A glutamate on a strand, close in sequence to a histidine on a neighbouring loop, gives this binding site its character: an acid and an imidazole ring within reach of the same binder loop. The target is pathogenesis-related protein 1 from Brassicales, a plant defence protein.

Target sequence: MFHKVAIETLVLLLLINYLTQIDVSSAQYSQYPQSHEYPDSYLRPHNAARAAVKVKPLRWDFGIATVAQDYANHLASGPCSLEHSSGPYGENLAFGSGDMSAAQAVAMWVHEKSYYDFYSNSCHGPACGHYTQVVWRGSARLGCGKAKCNNGASIVVCNYDPAGNYIGARPY

The glutamate is E91 and the histidine H84. Around them lie a second acid, E83, the small loop residues S85, S86 and G87, the helix residues G129 and H130, and a further loop running from A163 to I167, which carries the aromatic ring of Y166.

The binder is a nanobody, a single antibody domain that makes contact mainly through three loops, CDR1, CDR2 and CDR3. Its residues are numbered sequentially along the chain shown, not by an antibody scheme.

Starting binder sequence: QVQLQESGGGLVQPGGSLRLSCAASGDVDSISMMGWYRQSPGKQRELVATIKASGKTFHVYSVKGRFTISRENAKNAWYLQMNSLKPEDTGVYYCHARLRNNLRSWGQGTQVTVSS

Predicted starting complex, target first:
Amino acid sequence: MFHKVAIETLVLLLLINYLTQIDVSSAQYSQYPQSHEYPDSYLRPHNAARAAVKVKPLRWDFGIATVAQDYANHLASGPCSLEHSSGPYGENLAFGSGDMSAAQAVAMWVHEKSYYDFYSNSCHGPACGHYTQVVWRGSARLGCGKAKCNNGASIVVCNYDPAGNYIGARPY
Amino acid sequence: QVQLQESGGGLVQPGGSLRLSCAASGDVDSISMMGWYRQSPGKQRELVATIKASGKTFHVYSVKGRFTISRENAKNAWYLQMNSLKPEDTGVYYCHARLRNNLRSWGQGTQVTVSS
């Protein structure tokens, strides 16, 4: 059925260049549910949180995003757990049941602001380290990726360069 | 809080060996990953090796087979065994802790100089 028909349609001279751009087989084109998020879906909530504390916006870095996406895929193909990578970047991880959006992941991290006391530079809740990395004034570049685990959960990885969250230093 | 102190640096001839130590104090149970970084003059600090709490290690390509990161379970101490040292290994070596609460800590650094 489809190999022979697909070959015949792929040999059509008018569509050769078009095929390399689009991949017209729906089964061949959409092997997985779309988990990709555009850079702005991560950047906008990050930079809103940074603007609220007068810290310069992050810039997207596609190289860092590739690293983050590869690691998200690694976690999703294995234990589907919040294990940090060995890489040199700052790193925020999020795990959510179902299809967690980029905005939802960032909102989870920014929510830790409610536990963070700026004057004492201390945390009055379970954790503040995701929020402090989001707003870390020394970080300049951002790259993120998302993957879906076998159990249907989502993992989001964001990497930051330079890394933040050094003990004894203030995020802003 | 976690405090880190490196020791074991020094001057060594090419082909020689050194063992760096990183002693940790404070909330040591919160350390999820220990690493060694190095900084050559005029360059940015770069990763050398890591060891996770699970014992899983990673070494960058330029030191693989020559350097070994390890830890001593009983002493809250981590080591970097450096063999077959080369002049390009010269730099300040820092131990670096990643904590479970997503915080990071650096040691003060120890100088390694490989020179004839």

In the starting model, CDR2 met E83, H84 and S86, while CDR3 spanned the ground from H84 to I167. All structures and binding outcomes described here were computed, and none was measured. Each trial altered the parent sequence, meaning the best design so far, and a substitution was carried forward only if binding was predicted to improve.

## Trial 1: R104H

R104 of the binder sits in CDR3. Its side chain hydrogen-bonded to the backbone of target Y89 and lay against A163 and Y166, while its own backbone paired with the backbones of N165 and I167. The substitution put histidine there.

Introducing R104H into the binder was predicted to decrease its affinity for the target by a large margin, so R104 stayed. The model gave no reliable placement for H104, and its contacts cannot be read. Histidine is shorter than arginine and less firmly charged, which may have cost it the arginine's reach.

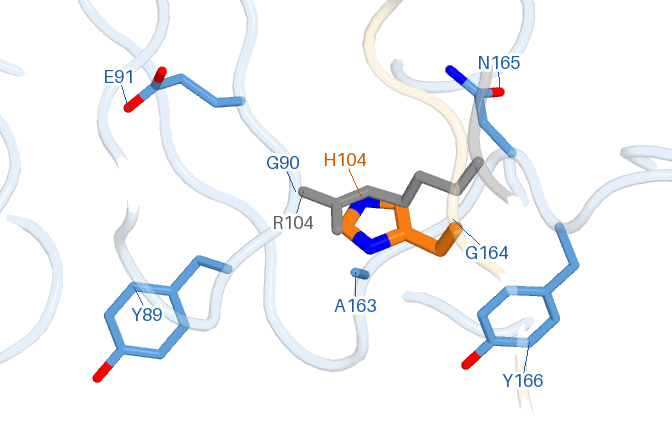
Close-up of R104H, with the old side chain in gray, the new one in orange and target residues, including Y89, A163, N165 and Y166, in blue. Throughout, dashed lines are the polar contacts of just the one model drawn; the text counts only contacts that most of the models share.

## Trial 2: R98Y

R98, also in CDR3, formed a salt bridge with target E91, hydrogen-bonded to the backbone of Y89 and rested against H84. Tyrosine took its place.

Predicted binding to the target, given R98Y, dropped steeply, and the parent sequence was unchanged. Y98 had no dependable position in the model. Tyrosine carries no positive charge, so it could not have replaced the salt bridge to E91, a likely part of the loss.

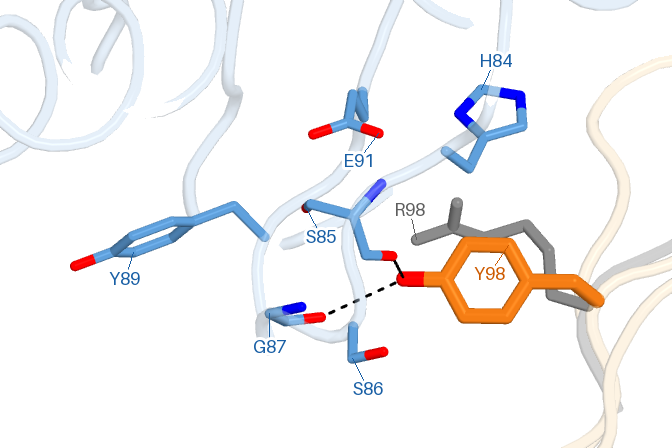
Close-up of R98Y, with target residues H84, S85, S86, G87, Y89 and E91.

## Trial 3: N102H + R104I

Two CDR3 residues changed together. The N102 side chain hydrogen-bonded to target H84 and N92 and to the backbone of G129, and its backbone bonded to N165. R104 held the contacts described in trial 1. Histidine replaced the first and isoleucine the second.

As far as predicted binding to the target goes, N102H + R104I was strongly detrimental, and neither substitution was kept. Neither new residue could be placed with confidence. Isoleucine offers no polar group to replace that of arginine, a plausible contributor, but the pair alone cannot show which change did the harm.

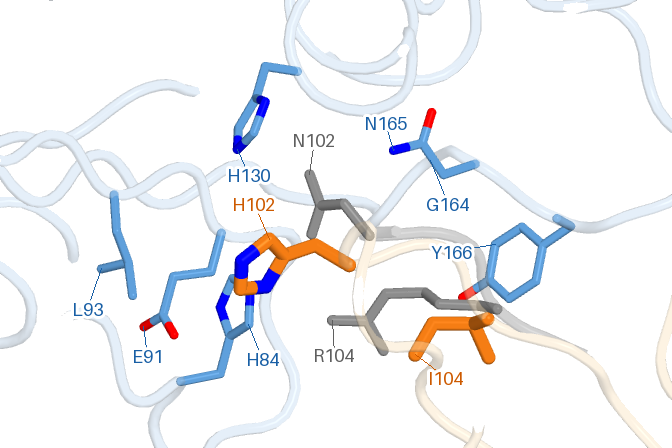
Close-up of N102H + R104I, laid onto the earlier design's pose, with target residues including H84, E91, H130, N165 and Y166.

## Trial 4: S32K

S32 lies in CDR1 and had no lasting contact with the target. The substitution exchanged this small polar residue for a long, charged lysine.

S32K deserves a moment's discussion: it was predicted to hurt binding to the target, plainly though not drastically. Serine was retained. K32 had no trustworthy placement, and with no contact recorded before or after, the cause remains open.

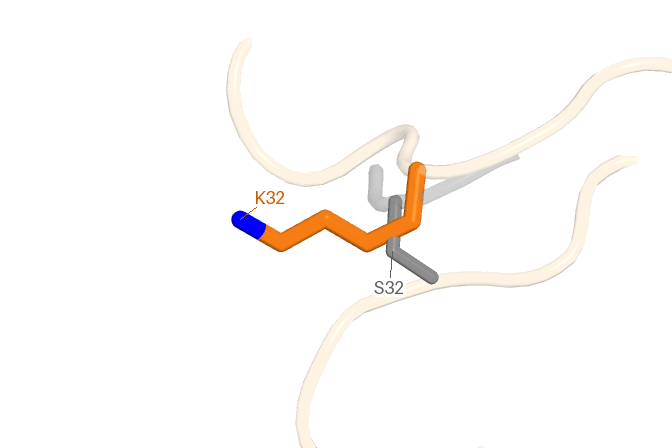
Close-up of S32K, where no target residue is close enough to be drawn.

## Trial 5: N102H

Here the histidine of trial 3 was tested without the isoleucine. N102 still had its side-chain hydrogen bonds to target H84, N92 and the G129 backbone, plus its own backbone bond to N165.

N102H likely made the binder, relative to the parent sequence, a much tighter one, according to the predictions, and H102 was carried forward. The new side chain lay against G129 and H130, and the backbone bond to N165 survived. Elsewhere, binder L47 came to rest on P88, while R98 lost its contact with H84. The asparagine's side-chain hydrogen bonds were gone, so the gain may owe more to the larger aromatic surface of histidine. The result also casts suspicion on R104I in trial 3.

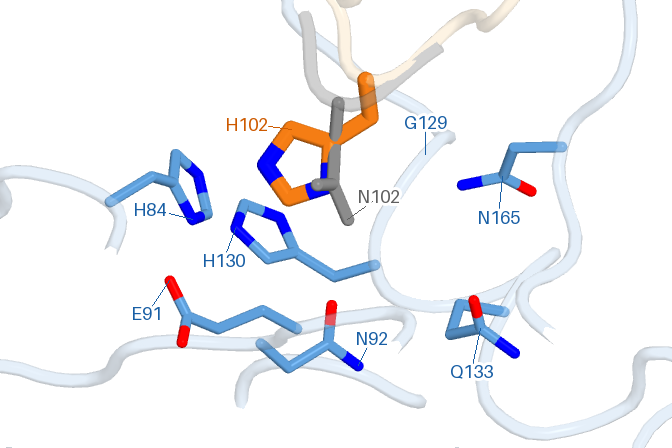
Close-up of N102H, with target residues H84, E91, N92, G129, H130, Q133 and N165.

## Trial 6: L103M

L103, next to the new histidine in CDR3, touched target N165 and I167. Methionine, another nonpolar residue, was substituted.

Once L103M was introduced, the binder became neither tighter nor weaker, by prediction, and leucine was kept. M103 touched N165, I167 and also Y166, while H102 gained contact with H84. The two side chains are similar in size and both nonpolar, which fits the even result.

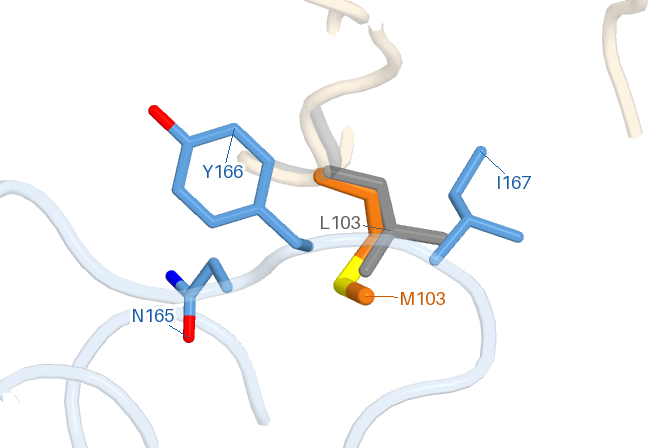
Close-up of L103M, with target residues N165, Y166 and I167.

## Trial 7: F58M

F58 is in CDR2, where its ring lay against target S86. The substitution replaced that ring with methionine's flexible chain.

Introducing F58M into the binder was predicted to increase its affinity for the target, and M58 joined H102 in the parent sequence. M58 touched the same residue, S86, and no other contact was seen to change. The contacts therefore do not account for the improvement.

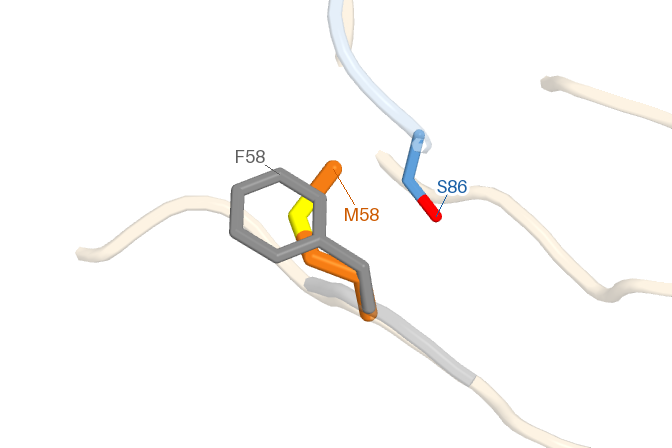
Close-up of F58M, with target residue S86.

## Trial 8: S105W

S105, near the end of CDR3, made only slight contact with target Y166 and I167. Tryptophan, the bulkiest of the natural side chains, was put in its place.

Predicted binding to the target, given S105W, fell sharply, and serine remained. W105 did make a firmer contact with I167, so one added contact did not amount to better binding. Its sheer size may have been hard to accommodate here.

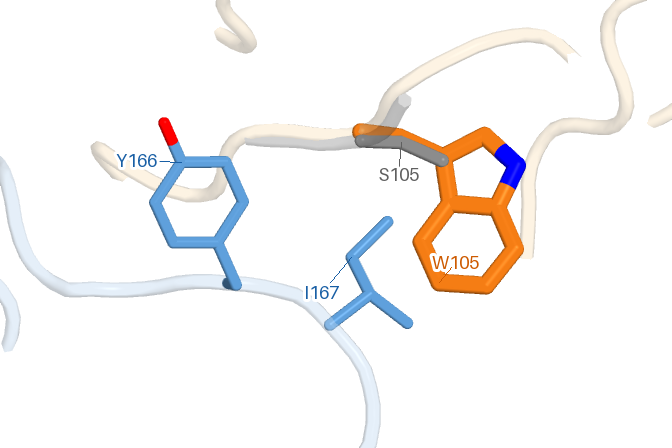
Close-up of S105W, with target residues Y166 and I167.

## Trial 9: L99P

L99 of CDR3 grazed target I167 and did little else at the interface. Proline replaced it.

As far as predicted binding to the target goes, L99P was severely detrimental, and L99 was kept. P99 could not be placed reliably. Since leucine had so little contact to lose, the likelier explanation is proline's rigid backbone, which may not suit the shape this loop needs.

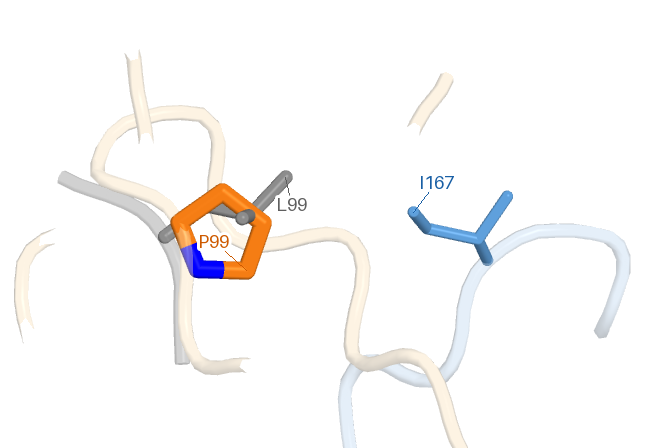
Close-up of L99P, laid onto the earlier design's pose, with target residue I167.

## Trial 10: K52L + H96Y

This trial joined a CDR2 change to a CDR3 change. K52 formed a salt bridge with target E83 and hydrogen-bonded to the backbone of H84. H96 had only a glancing contact with Y166. Leucine and tyrosine replaced them.

The pair K52L + H96Y calls for a joint reading: together they were predicted to hurt binding to the target badly, and neither was kept. Neither new side chain had a confident position. Leucine has no charge with which to answer E83, a probable contributor, though H96Y was never tested separately.

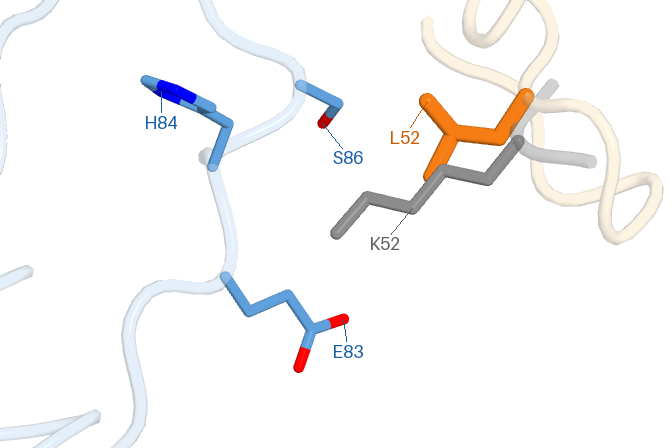
Close-up of K52L from the K52L + H96Y trial, with target residues E83, H84 and S86.

## Trial 11: L103F + S105L

Both substitutions fell in CDR3. L103 lay against target I167, and S105 lightly touched Y166 and I167. Phenylalanine and leucine were introduced, making both positions larger and nonpolar.

L103F + S105L likely made the binder, relative to the parent sequence, a tighter one, by prediction, and both were carried forward. F103 now lay against G129 and N165, whereas L105 had the same light contacts as the serine. The H102 side chain gained a hydrogen bond to the backbone of E91, and R104 lost the one it had made to the backbone of Y89. The broader ring of F103 may have helped, but the two changes were not tested apart.

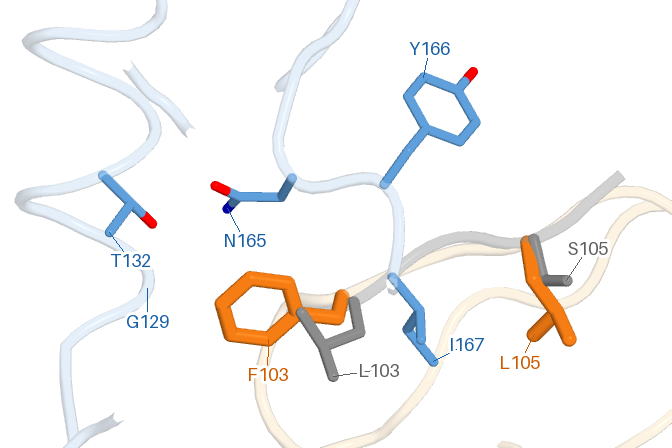
Close-up of L103F + S105L, with target residues G129, T132, N165, Y166 and I167.

## Trial 12: R104W

In the updated parent sequence, R104 rested against target A163 and Y166, with its backbone still paired to those of N165 and I167. Tryptophan was now substituted.

Once R104W was introduced, the binder became a much weaker one, by prediction, and arginine stayed. W104 reproduced the local contacts, and L99 and H102 even gained contacts with I167 and E91. The losses were in CDR2: T50 let go of S86, and K52 lost its salt bridge with E83. That missing charge pairing may explain part of the decline.

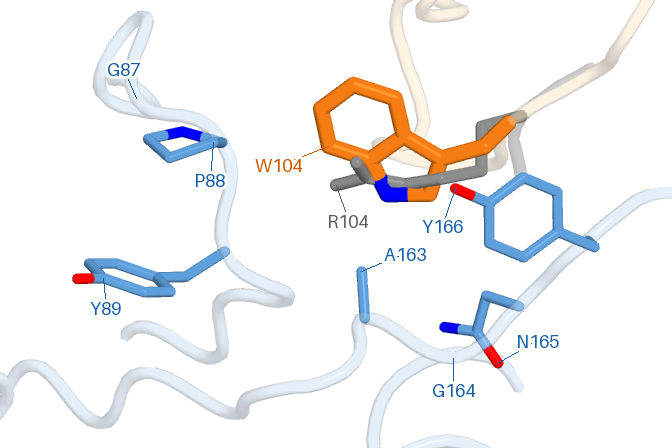
Close-up of R104W, with target residues including Y89, A163, N165 and Y166.

## Trial 13: R104Y

Position 104 was tested again, this time with tyrosine, an aromatic residue that also has a polar hydroxyl. The arginine's contacts were those given in trial 12.

Introducing R104Y into the binder was predicted to decrease its affinity for the target greatly, and R104 was retained. Y104 kept the local contacts and added a hydrogen bond to the backbone of Y89. The binder as a whole had shifted, however: M33 and T50 lost S86, while H96, R98 and H102 found new contacts. Good local contacts evidently did not make up for the shift, whose cause they do not reveal.

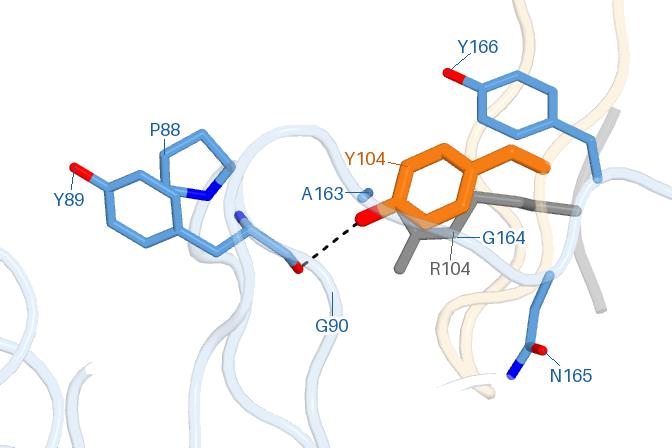
Close-up of R104Y, with target residues including Y89, A163, N165 and Y166.

## Trial 14: F103D + R104F

Two neighbours in CDR3 changed at once. F103 lay against target G129 and N165, and R104 against A163 and Y166, with its backbone pairing to N165 and I167. Aspartate and phenylalanine replaced them.

Predicted binding to the target, given F103D + R104F, dropped by a wide margin, and the parent sequence stood. The binder settled in a different pose, in which neither new residue kept a steady contact. Exchanging a nonpolar ring for a charged group at 103 may have contributed, but the two effects cannot be separated.

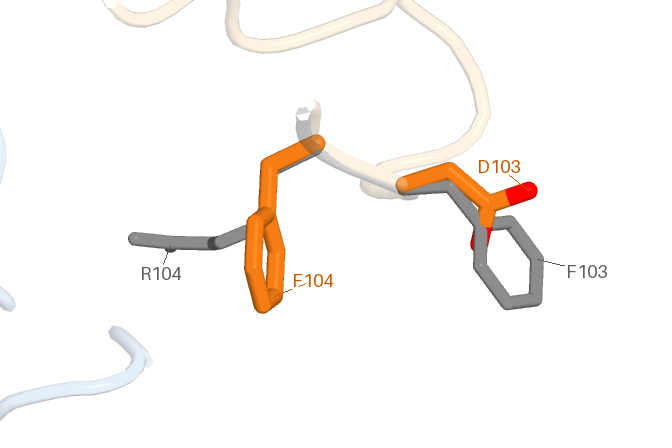
Close-up of F103D + R104F, with the old binder laid onto the new pose and no target residue close enough to be drawn.

## Trial 15: R98L

By this stage the R98 side chain hydrogen-bonded to the backbones of target S85 and G87. Leucine, nonpolar and uncharged, was tried in its place.

As far as predicted binding to the target goes, R98L was detrimental, to a plain degree, and R98 was kept. L98 lay against H84. R104 regained a hydrogen bond to the backbone of Y89, but H102 lost its own to the backbone of E91. Leucine's side chain cannot form hydrogen bonds, which probably accounts for some of the loss.

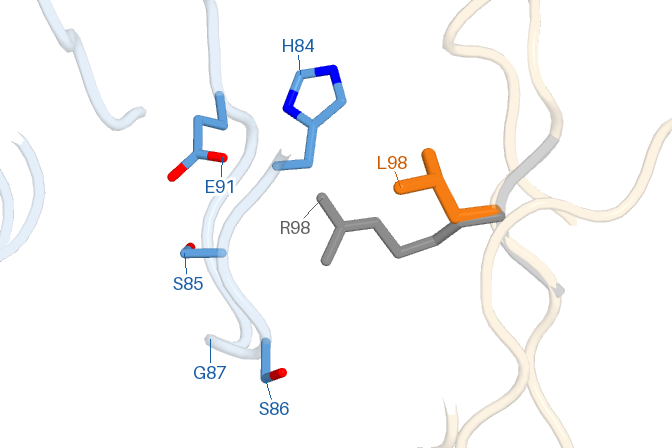
Close-up of R98L, with target residues H84, S85, S86, G87 and E91.

## Trial 16: F103L + R104E

F103 and R104 changed together once more, from the same contacts as in trial 14. Leucine returned to 103, and glutamate reversed the charge at 104.

F103L + R104E invites comparison with earlier trials: it was predicted to hurt binding to the target severely, and neither substitution was adopted. The pose again differed, and both residues lost their steady contacts. Because leucine had served at 103 in earlier parents, the charge reversal is the likelier culprit, though R104E was not tested alone.

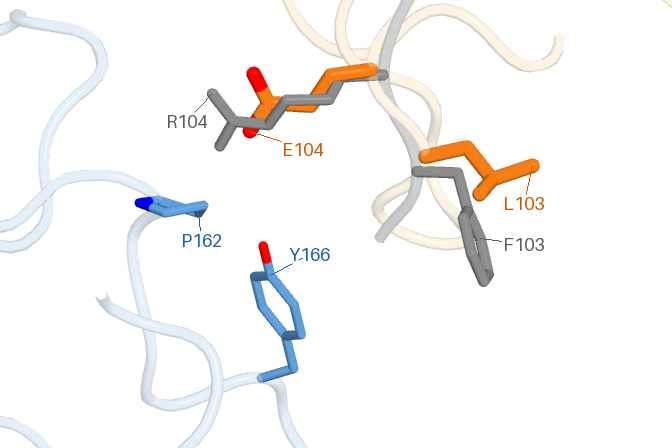
Close-up of F103L + R104E, with the old binder laid onto the new pose and target residues P162 and Y166.

## The resulting design

The best design was the parent sequence left by trial 11, carrying F58M, N102H, L103F and S105L. It was predicted to bind far better than the starting binder.

Final binder sequence: QVQLQESGGGLVQPGGSLRLSCAASGDVDSISMMGWYRQSPGKQRELVATIKASGKTMHVYSVKGRFTISRENAKNAWYLQMNSLKPEDTGVYYCHARLRNHFRLWGQGTQVTVSS

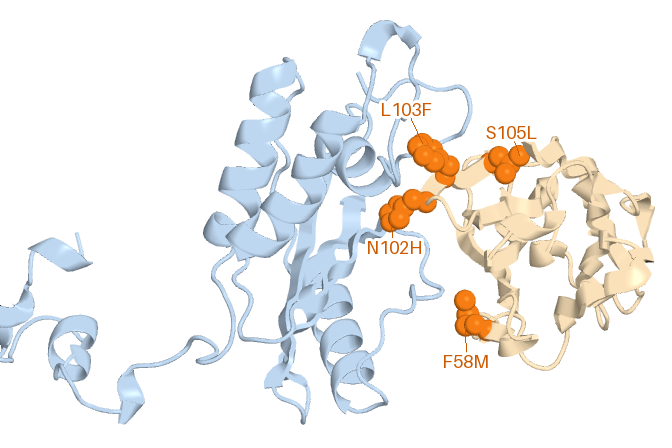
The whole final complex, with the target in pale blue, the binder in pale orange and the side chains that differ from the start shown as orange spheres.

## What this target wants from a binder

The predictions favor a positive charge in CDR2 facing E83, the role of K52, although its only replacement was tested alongside H96Y. Beside it, at 58, methionine was preferred to phenylalanine against S86, for reasons the contacts leave unclear.

In CDR3, they favor arginine at 98, where tyrosine and leucine both fared worse; its polar, charged end can serve E91 or the backbones of the 85–87 loop. Histidine suits 102, close to H84, G129 and H130. Position 103 appears to want a nonpolar side chain: leucine and methionine were equivalent, and phenylalanine came with an improvement shared with S105L. At 105, leucine was acceptable in that pairing, while tryptophan was not.

Arginine at 104 is the firmest preference. Histidine, tryptophan and tyrosine each failed there alone in the predictions, and isoleucine, phenylalanine and glutamate failed in pairs. Contacts with A163 and Y166 are not enough, since tryptophan and tyrosine kept them.

What the predictions advise against is proline at 99, lysine at 32 and any exchange of R104 made for the sake of local contacts alone. M33, L47, T50 and W106 also touch the target in the final model, but they were never varied, so their importance remains untested.